The target is a DUF4240 domain-containing protein from Actinomycetes, possibly just one domain of it. Its site combines a largely nonpolar helical surface, edged with charges, and two flanking loops.

Target sequence: MSQRDRLLARPRPSTTYTLRVEDDTEQRRRLEDARRVLHLLQAQGDEADQGALTAAREELDQAEEELEACYEHIVLRAMRPRDFETLIAEHPAREGTEDKAWNVATFPEACFLACAEGEMSAADWEQFLAGNVSDVERADLYTEAIRVNARLPVATLPKDWMQTRS

Starting 74-residue minibinder: GKHYIPTPYEQKIARGIFVILLNRADRAIRKGQPDQAIQALEDMAARFRDYFRKADPDIVERYESLYAEAEARR

This is the structural model for those sequences.
Amino acid sequence: MSQRDRLLARPRPSTTYTLRVEDDTEQRRRLEDARRVLHLLQAQGDEADQGALTAAREELDQAEEELEACYEHIVLRAMRPRDFETLIAEHPAREGTEDKAWNVATFPEACFLACAEGEMSAADWEQFLAGNVSDVERADLYTEAIRVNARLPVATLPKDWMQTRS
Amino acid sequence: GKHYIPTPYEQKIARGIFVILLNRADRAIRKGQPDQAIQALEDMAARFRDYFRKADPDIVERYESLYAEAEARR
Repeated sequence: MSQRDRLLARPRPSTTYTLRVEDDTEQRRRLEDARRVLHLLQAQGDEADQGALTAAREELDQAEEELEACYEHIVLRAMRPRDFETLIAEHPAREGTEDKAWNVATFPEACFLACAEGEMSAADWEQFLAGNVSDVERADLYTEAIRVNARLPVATLPKDWMQTRS
Repeated sequence: GKHYIPTPYEQKIARGIFVILLNRADRAIRKGQPDQAIQALEDMAARFRDYFRKADPDIVERYESLYAEAEARR
């Protein structure tokens, strides 16, 4: 593939939002148990049963797969910069409000719909946003869609930060 | 620490995001969920710290007002 082909095929930036779609309590317990069993067997060193080690590694892999199945991934792709600016201009800030960059009541959803990838229609996404996410999750989805277009670096939060929110 | 200095464009976009997240905290207070509002405010300030450090005065004032209201209702 030529340099031209590689440069012209370069995808626009994306981010992935991970959403829990099923109760993962039992799957998390299974994973913790699998980790504990493997750790105990590894601590036995040369005395460890090799068949038990193999089984423990397989159980760990299955526990990880079952936990992952509790989650969905929403990919948000940046718009072309001109299209992003055009969309902002179509949703101008309302005078006398906290709006400054855009109409906060309308632009965030429009931006999300323009950036979301997948097998969902616009109507499917609208139904999802209206009925299948919390206010917190909806705000986070809007924030990620807007952030990916401007490529805002943000502070990395600890993995368990989301668990302490609920 | 001193790590990232936002551009003026990035700061403008971050302001738009701050309004979204401040509105989220306000809604949580109005729904009787002041702990969730405080969490939302703290998450915003932590995640966007490089932008929030130099946020417009009205954004900071609204953050502080919502935080105080949420604490009063806990």

Binder helix 1 lies across target A139, T143 and I146 and beside the loop bearing target W102. Helix 2 meets the other loop, around target L152 to A155. All structures and binding changes here are computed predictions, not measurements. Each mutant is built on the template, meaning the best binder so far, and compared with it.

## Mutant 1: R15->E and G16->W

In helix 1, binder R15 hydrogen-bonds to the backbone of target E98 and rests against target K100, while binder G16 grazes target A101 and W102. With both replaced, the predicted interaction suffers greatly. No reliable pose emerges. Tryptophan may be too large for the space at position 16, but the two mutations cannot be judged separately.

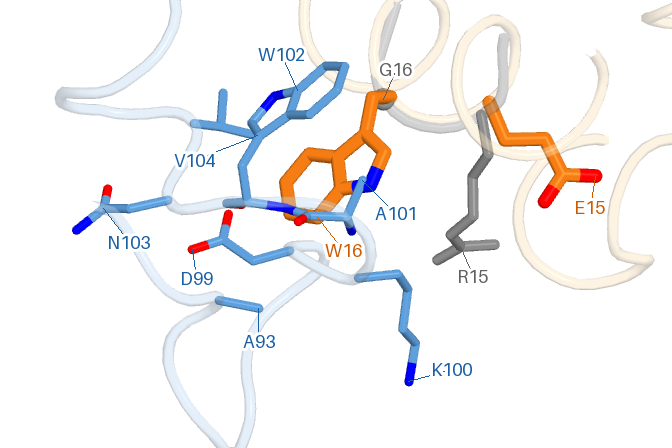
R15->E and G16->W laid onto the template's pose, with old side chains gray, new ones orange and target residues, including K100, A101 and W102, blue. Each close-up shows one of several predicted models, with close polar atoms joined by dashes; the text counts only contacts that most of the models share.

## Mutant 2: Y51->W

Binder Y51, in helix 2, lies against target L152 and P153 and hydrogen-bonds to the P153 backbone. Y51->W is predicted to render the binder less potent. Tryptophan keeps both neighbors but loses the hydrogen bond, and target T143 now meets binder L21 instead of F48. The larger ring may disturb the surrounding packing.

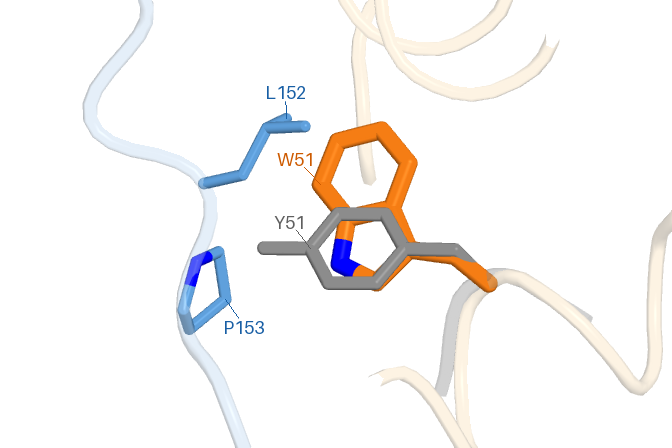
Y51->W beside target L152 and P153.

## Mutant 3: Y9->M and R49->V

Binder Y9, in helix 1, hydrogen-bonds to target E85, and binder R49, in helix 2, touches target A155. These mutations leave the modelled hold on the target far looser. Methionine sits against target E85 and I88, while valine finds no lasting partner. The binder shifts, making new contacts near its N-terminus but separating its Y4, E10 and I13 from target P153, L152 and W102, respectively. Either mutation could be responsible.

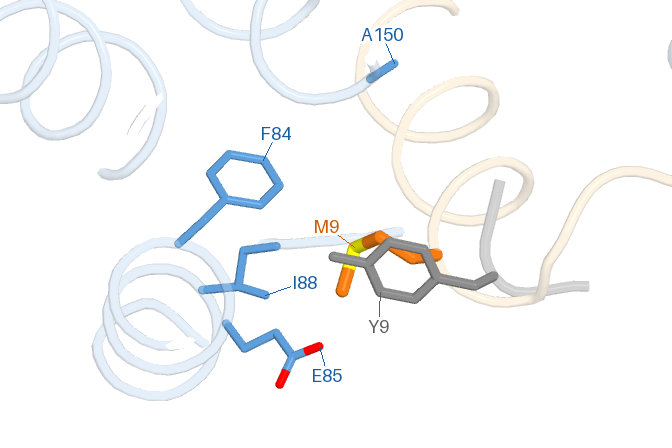
Y9->M near target F84, E85 and I88.

## Mutant 4: G16->Y

Binder G16 only brushes target A101 and W102. After G16->Y, computed binding deteriorates sharply. Tyrosine reaches target W102, P108 and I146, but the pose moves: binder Y9 loses its hydrogen bond, and binder I17 and V19 leave target I146 and V104. Glycine probably lets the helix approach more closely than a ring allows.

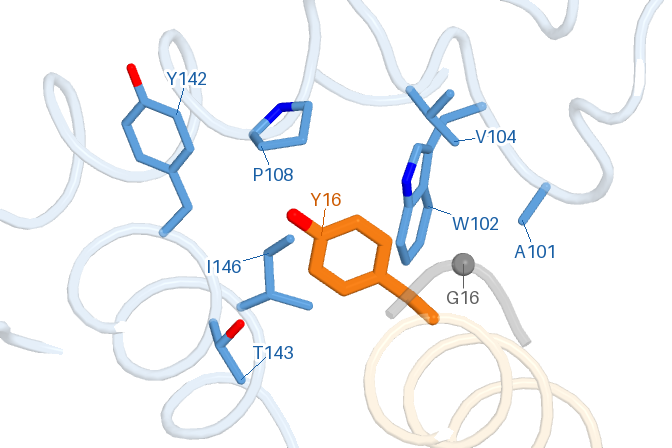
G16->Y among target W102, P108 and I146.

## Mutant 5: A14->G and R24->A

In helix 1, binder A14 lightly touches target L152, while binder R24 lies on target V136 and A139 and forms a salt bridge with target D140. This mutant's predicted affinity is far lower than the template's, and its placement is uncertain. Glycine can destabilize a helix and alanine removes a charge pair, but this comparison cannot say which matters.

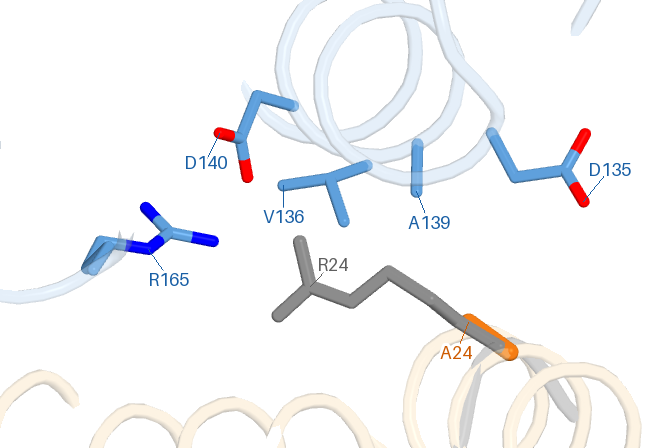
R24->A laid onto the template's pose, near target V136, A139 and D140.

## Mutant 6: A46->Q

Binder A46, in helix 2, makes glancing contact with target A155 and L157. The modelled interaction suffers with A46->Q. Glutamine merely skims target A155, so the longer polar side chain appears to gain nothing, although the contacts do not clearly explain the decline.

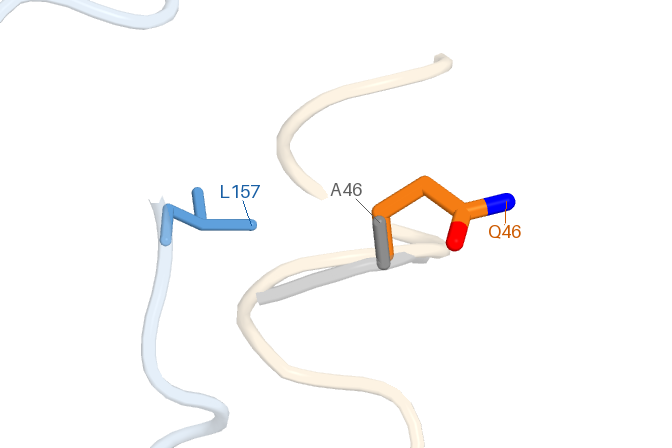
A46->Q near target L157.

## Mutant 7: Y9->K

Lysine replaces binder Y9, the hydrogen-bond partner of target E85. Y9->K is expected to render the binder much less potent. Lysine forms a salt bridge with E85, while binder I13 loses target F84 and binder I17 loses target R147. A complementary charge is apparently not sufficient here, and the size of the drop remains unexplained.

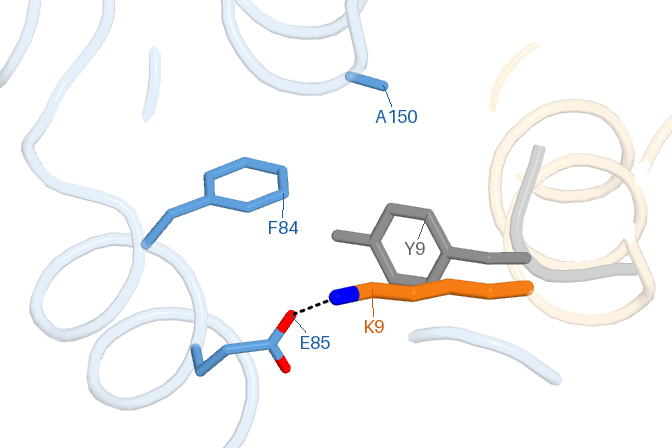
Y9->K near target F84, E85 and A150.

## Mutant 8: Y51->F

This mutation removes the hydroxyl from binder Y51, which hydrogen-bonds to the backbone of target P153. Y51->F leaves the predicted hold about as it was, and the template keeps tyrosine. Phenylalanine still covers target L152 and P153. The hydrogen bond therefore seems dispensable, which points to size or shape as tryptophan's problem.

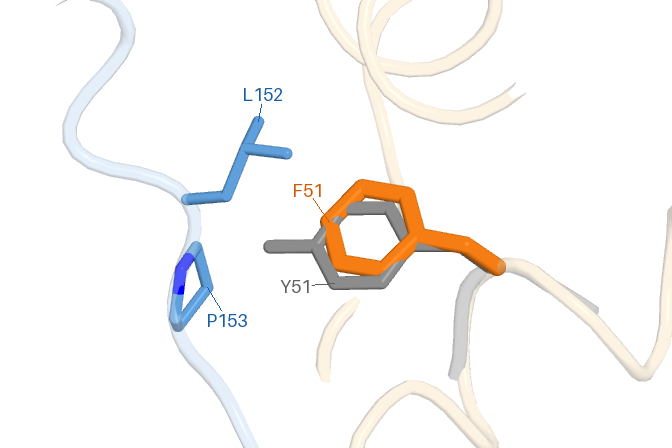
Y51->F beside target L152 and P153.

## Mutant 9: E10->D

Binder E10, in helix 1, rests against target L152. After E10->D, modelled binding deteriorates severely, and no dependable pose is found. The charge is unchanged, so the likely causes are aspartate's shorter reach and its weaker preference for helices.

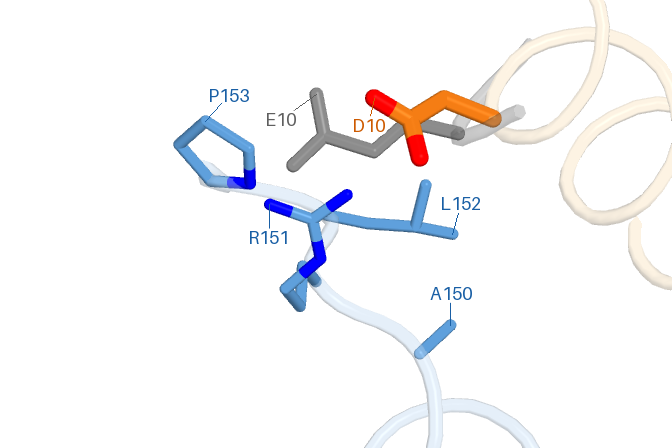
E10->D near target R151, L152 and P153.

## Mutant 10: Y4->W and L21->R

Binder Y4, in the N-terminal loop, sits on target P153, and binder L21, in helix 1, just reaches target A139 and T143. Computed affinity is far lower for this mutant, which cannot be placed with confidence. Burying arginine's charge could be costly, as could fitting a larger ring against the proline, but neither effect is isolated.

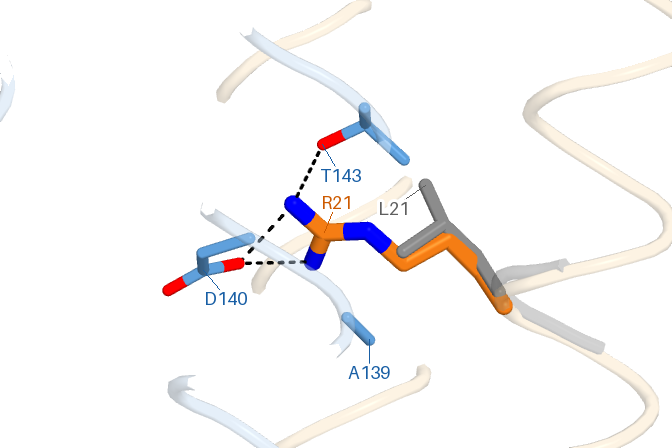
L21->R near target A139, D140 and T143.

## Mutant 11: Y9->R and K12->R

Binder Y9 hydrogen-bonds to target E85, and binder K12, one helical turn along, leans on target A101. The predicted interaction benefits from these mutations, and this mutant becomes the template.

Binder R9 forms a salt bridge with target E85, while binder R12 only grazes target E85 and A101. Elsewhere, binder I17 gains target W102, and target K100 gains packing from binder V19 and a salt bridge from binder D56. The contacts lost with Y9->K are lost here too, so closer engagement of the target loop may make the difference. Neither arginine can be credited alone.

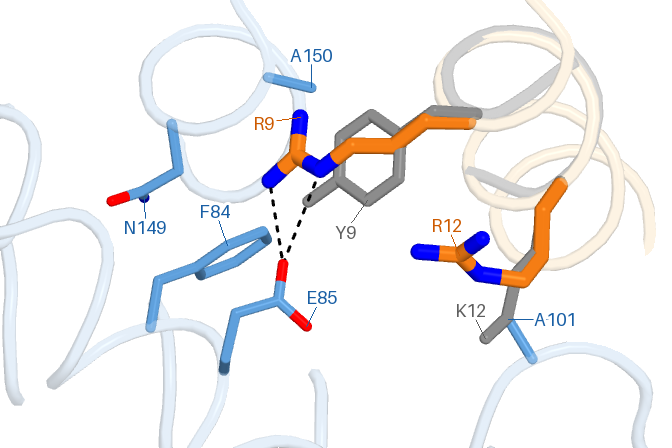
Y9->R and K12->R near target F84, E85 and A101.

## Mutant 12: G16->W

In the new template, binder G16 lightly contacts target K100, A101 and W102. G16->W is predicted to render the binder far less potent. Like tyrosine, tryptophan meets target W102, P108 and I146 and displaces the binder. Binder I17 loses target W102 and I146, and binder Y4 loses target P153. A large ring at position 16 seems to compete with its own neighbor for the same surface.

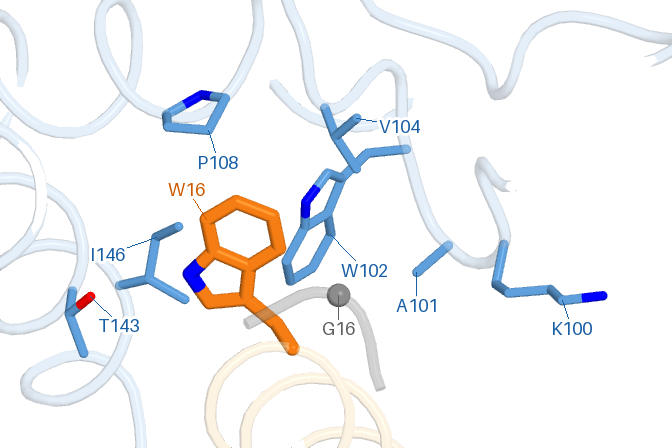
G16->W among target W102, P108 and I146.

## Mutant 13: I17->H and R47->M

Binder I17, in helix 1, nestles against target W102, T143 and I146. Binder R47, in helix 2, pairs with target E144, lies on target V154 and shares a backbone hydrogen bond with target A155. The mutations leave the computed hold much looser, with no trustworthy pose. Polar histidine in a mostly nonpolar patch, the removal of a salt bridge, or both could account for this.

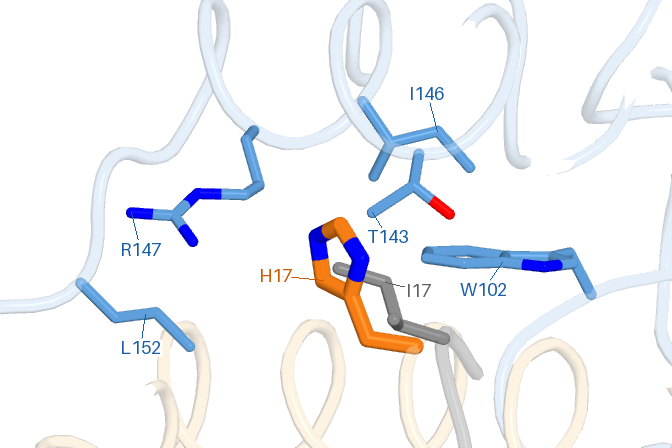
I17->H near target W102, T143 and I146.

## Mutant 14: N23->Y

Binder N23, in helix 1, has only marginal contact with target E98 and V104. Predicted binding deteriorates after N23->Y. Tyrosine finds no consistent partner, binder R24 loses a hydrogen bond to the backbone of target V136, and binder R62 leaves target E98. The ring may unsettle this edge of the interface while adding nothing.

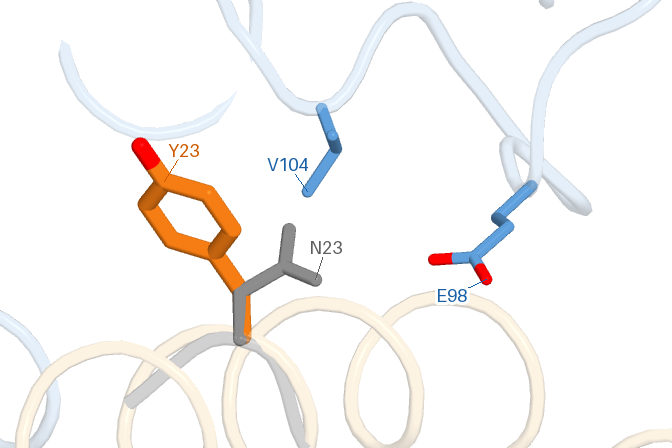
N23->Y near target E98 and V104.

## Mutant 15: R24->A

Binder R24 lies on target V136 and A139, hydrogen-bonds to the V136 backbone and forms a salt bridge with target D140. With R24->A, predicted affinity is higher, and the mutation joins the template.

Alanine itself scarcely reaches the target, but binder I20 gains target W102 and Y142, and binder L21 settles on target A139. Removing the long side chain probably lets the helix seat more closely, outweighing the lost polar contacts. This suggests that A14->G caused the drop in mutant 5, although the template differs.

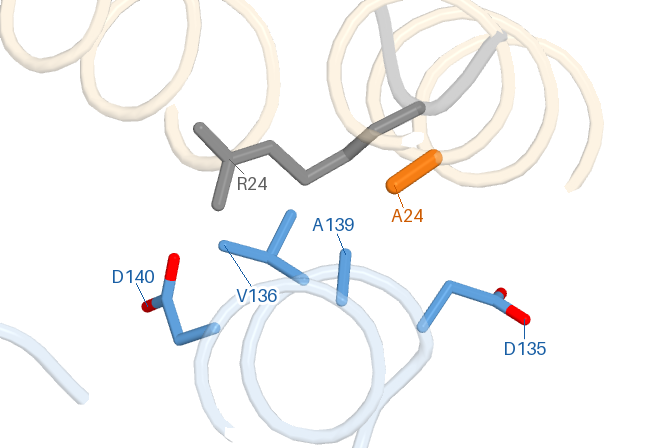
R24->A near target D135, V136, A139 and D140.

## Mutant 16: L21->T and A40->W

Binder L21 now rests on target A139, and binder A40, in helix 2, on target V136. With both mutated, the modelled interaction suffers heavily. The pose shifts, leaving tryptophan against target R147 and threonine just touching it. Binder I13 and I20 find new partners, but binder I13 and I17 both lose target W102. Reduced nonpolar surface at position 21 or added bulk at 40 could drive the move.

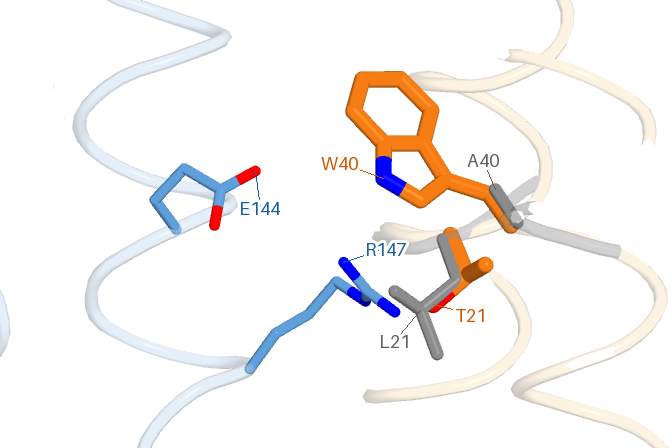
L21->T and A40->W near target E144 and R147, with the template laid onto the new pose.

## The resulting design

The best design is mutant 15, which carries Y9->R, K12->R and R24->A. It has a confidently modelled interface and is predicted to bind far better than the start.

Final sequence: GKHYIPTPREQRIARGIFVILLNAADRAIRKGQPDQAIQALEDMAARFRDYFRKADPDIVERYESLYAEAEARR

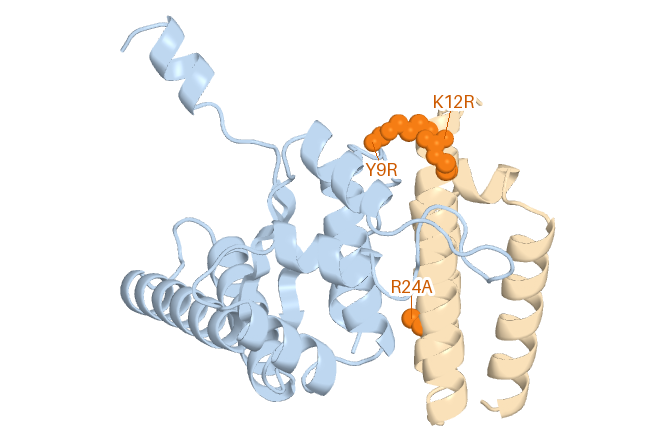
The final complex, with the target pale blue, the binder pale orange and the side chains that differ from the start as orange spheres.

For this target, the predictions favor a closely seated, nonpolar face on helix 1. Binder I13, I17, V19, I20 and L21 cover the surface around target W102, V104, A139 and I146. Small residues suit the positions beside them: glycine at 16, alanine at 24 and probably alanine at 14. Against target L152 to V154, the favored arrangement keeps binder E10 and the rings of binder Y4, F48 and Y51, with phenylalanine serving about equally at 51.

Around this core, binder R9 pairs with target E85, binder R27 and K31 with target D135, binder D43 with target R165, binder R47 with target E144, and binder D56 and D58 with target K100. Most of these pairs are not tested individually, and R9 is supported only together with R12.

The predictions disfavor large rings at binder positions 16 and 23, tryptophan at 51, aspartate at 10, glutamine at 46 and a lone change to lysine at 9. Above all, they favor preserving the close fit of helix 1 over adding bulk that gains contacts but displaces it.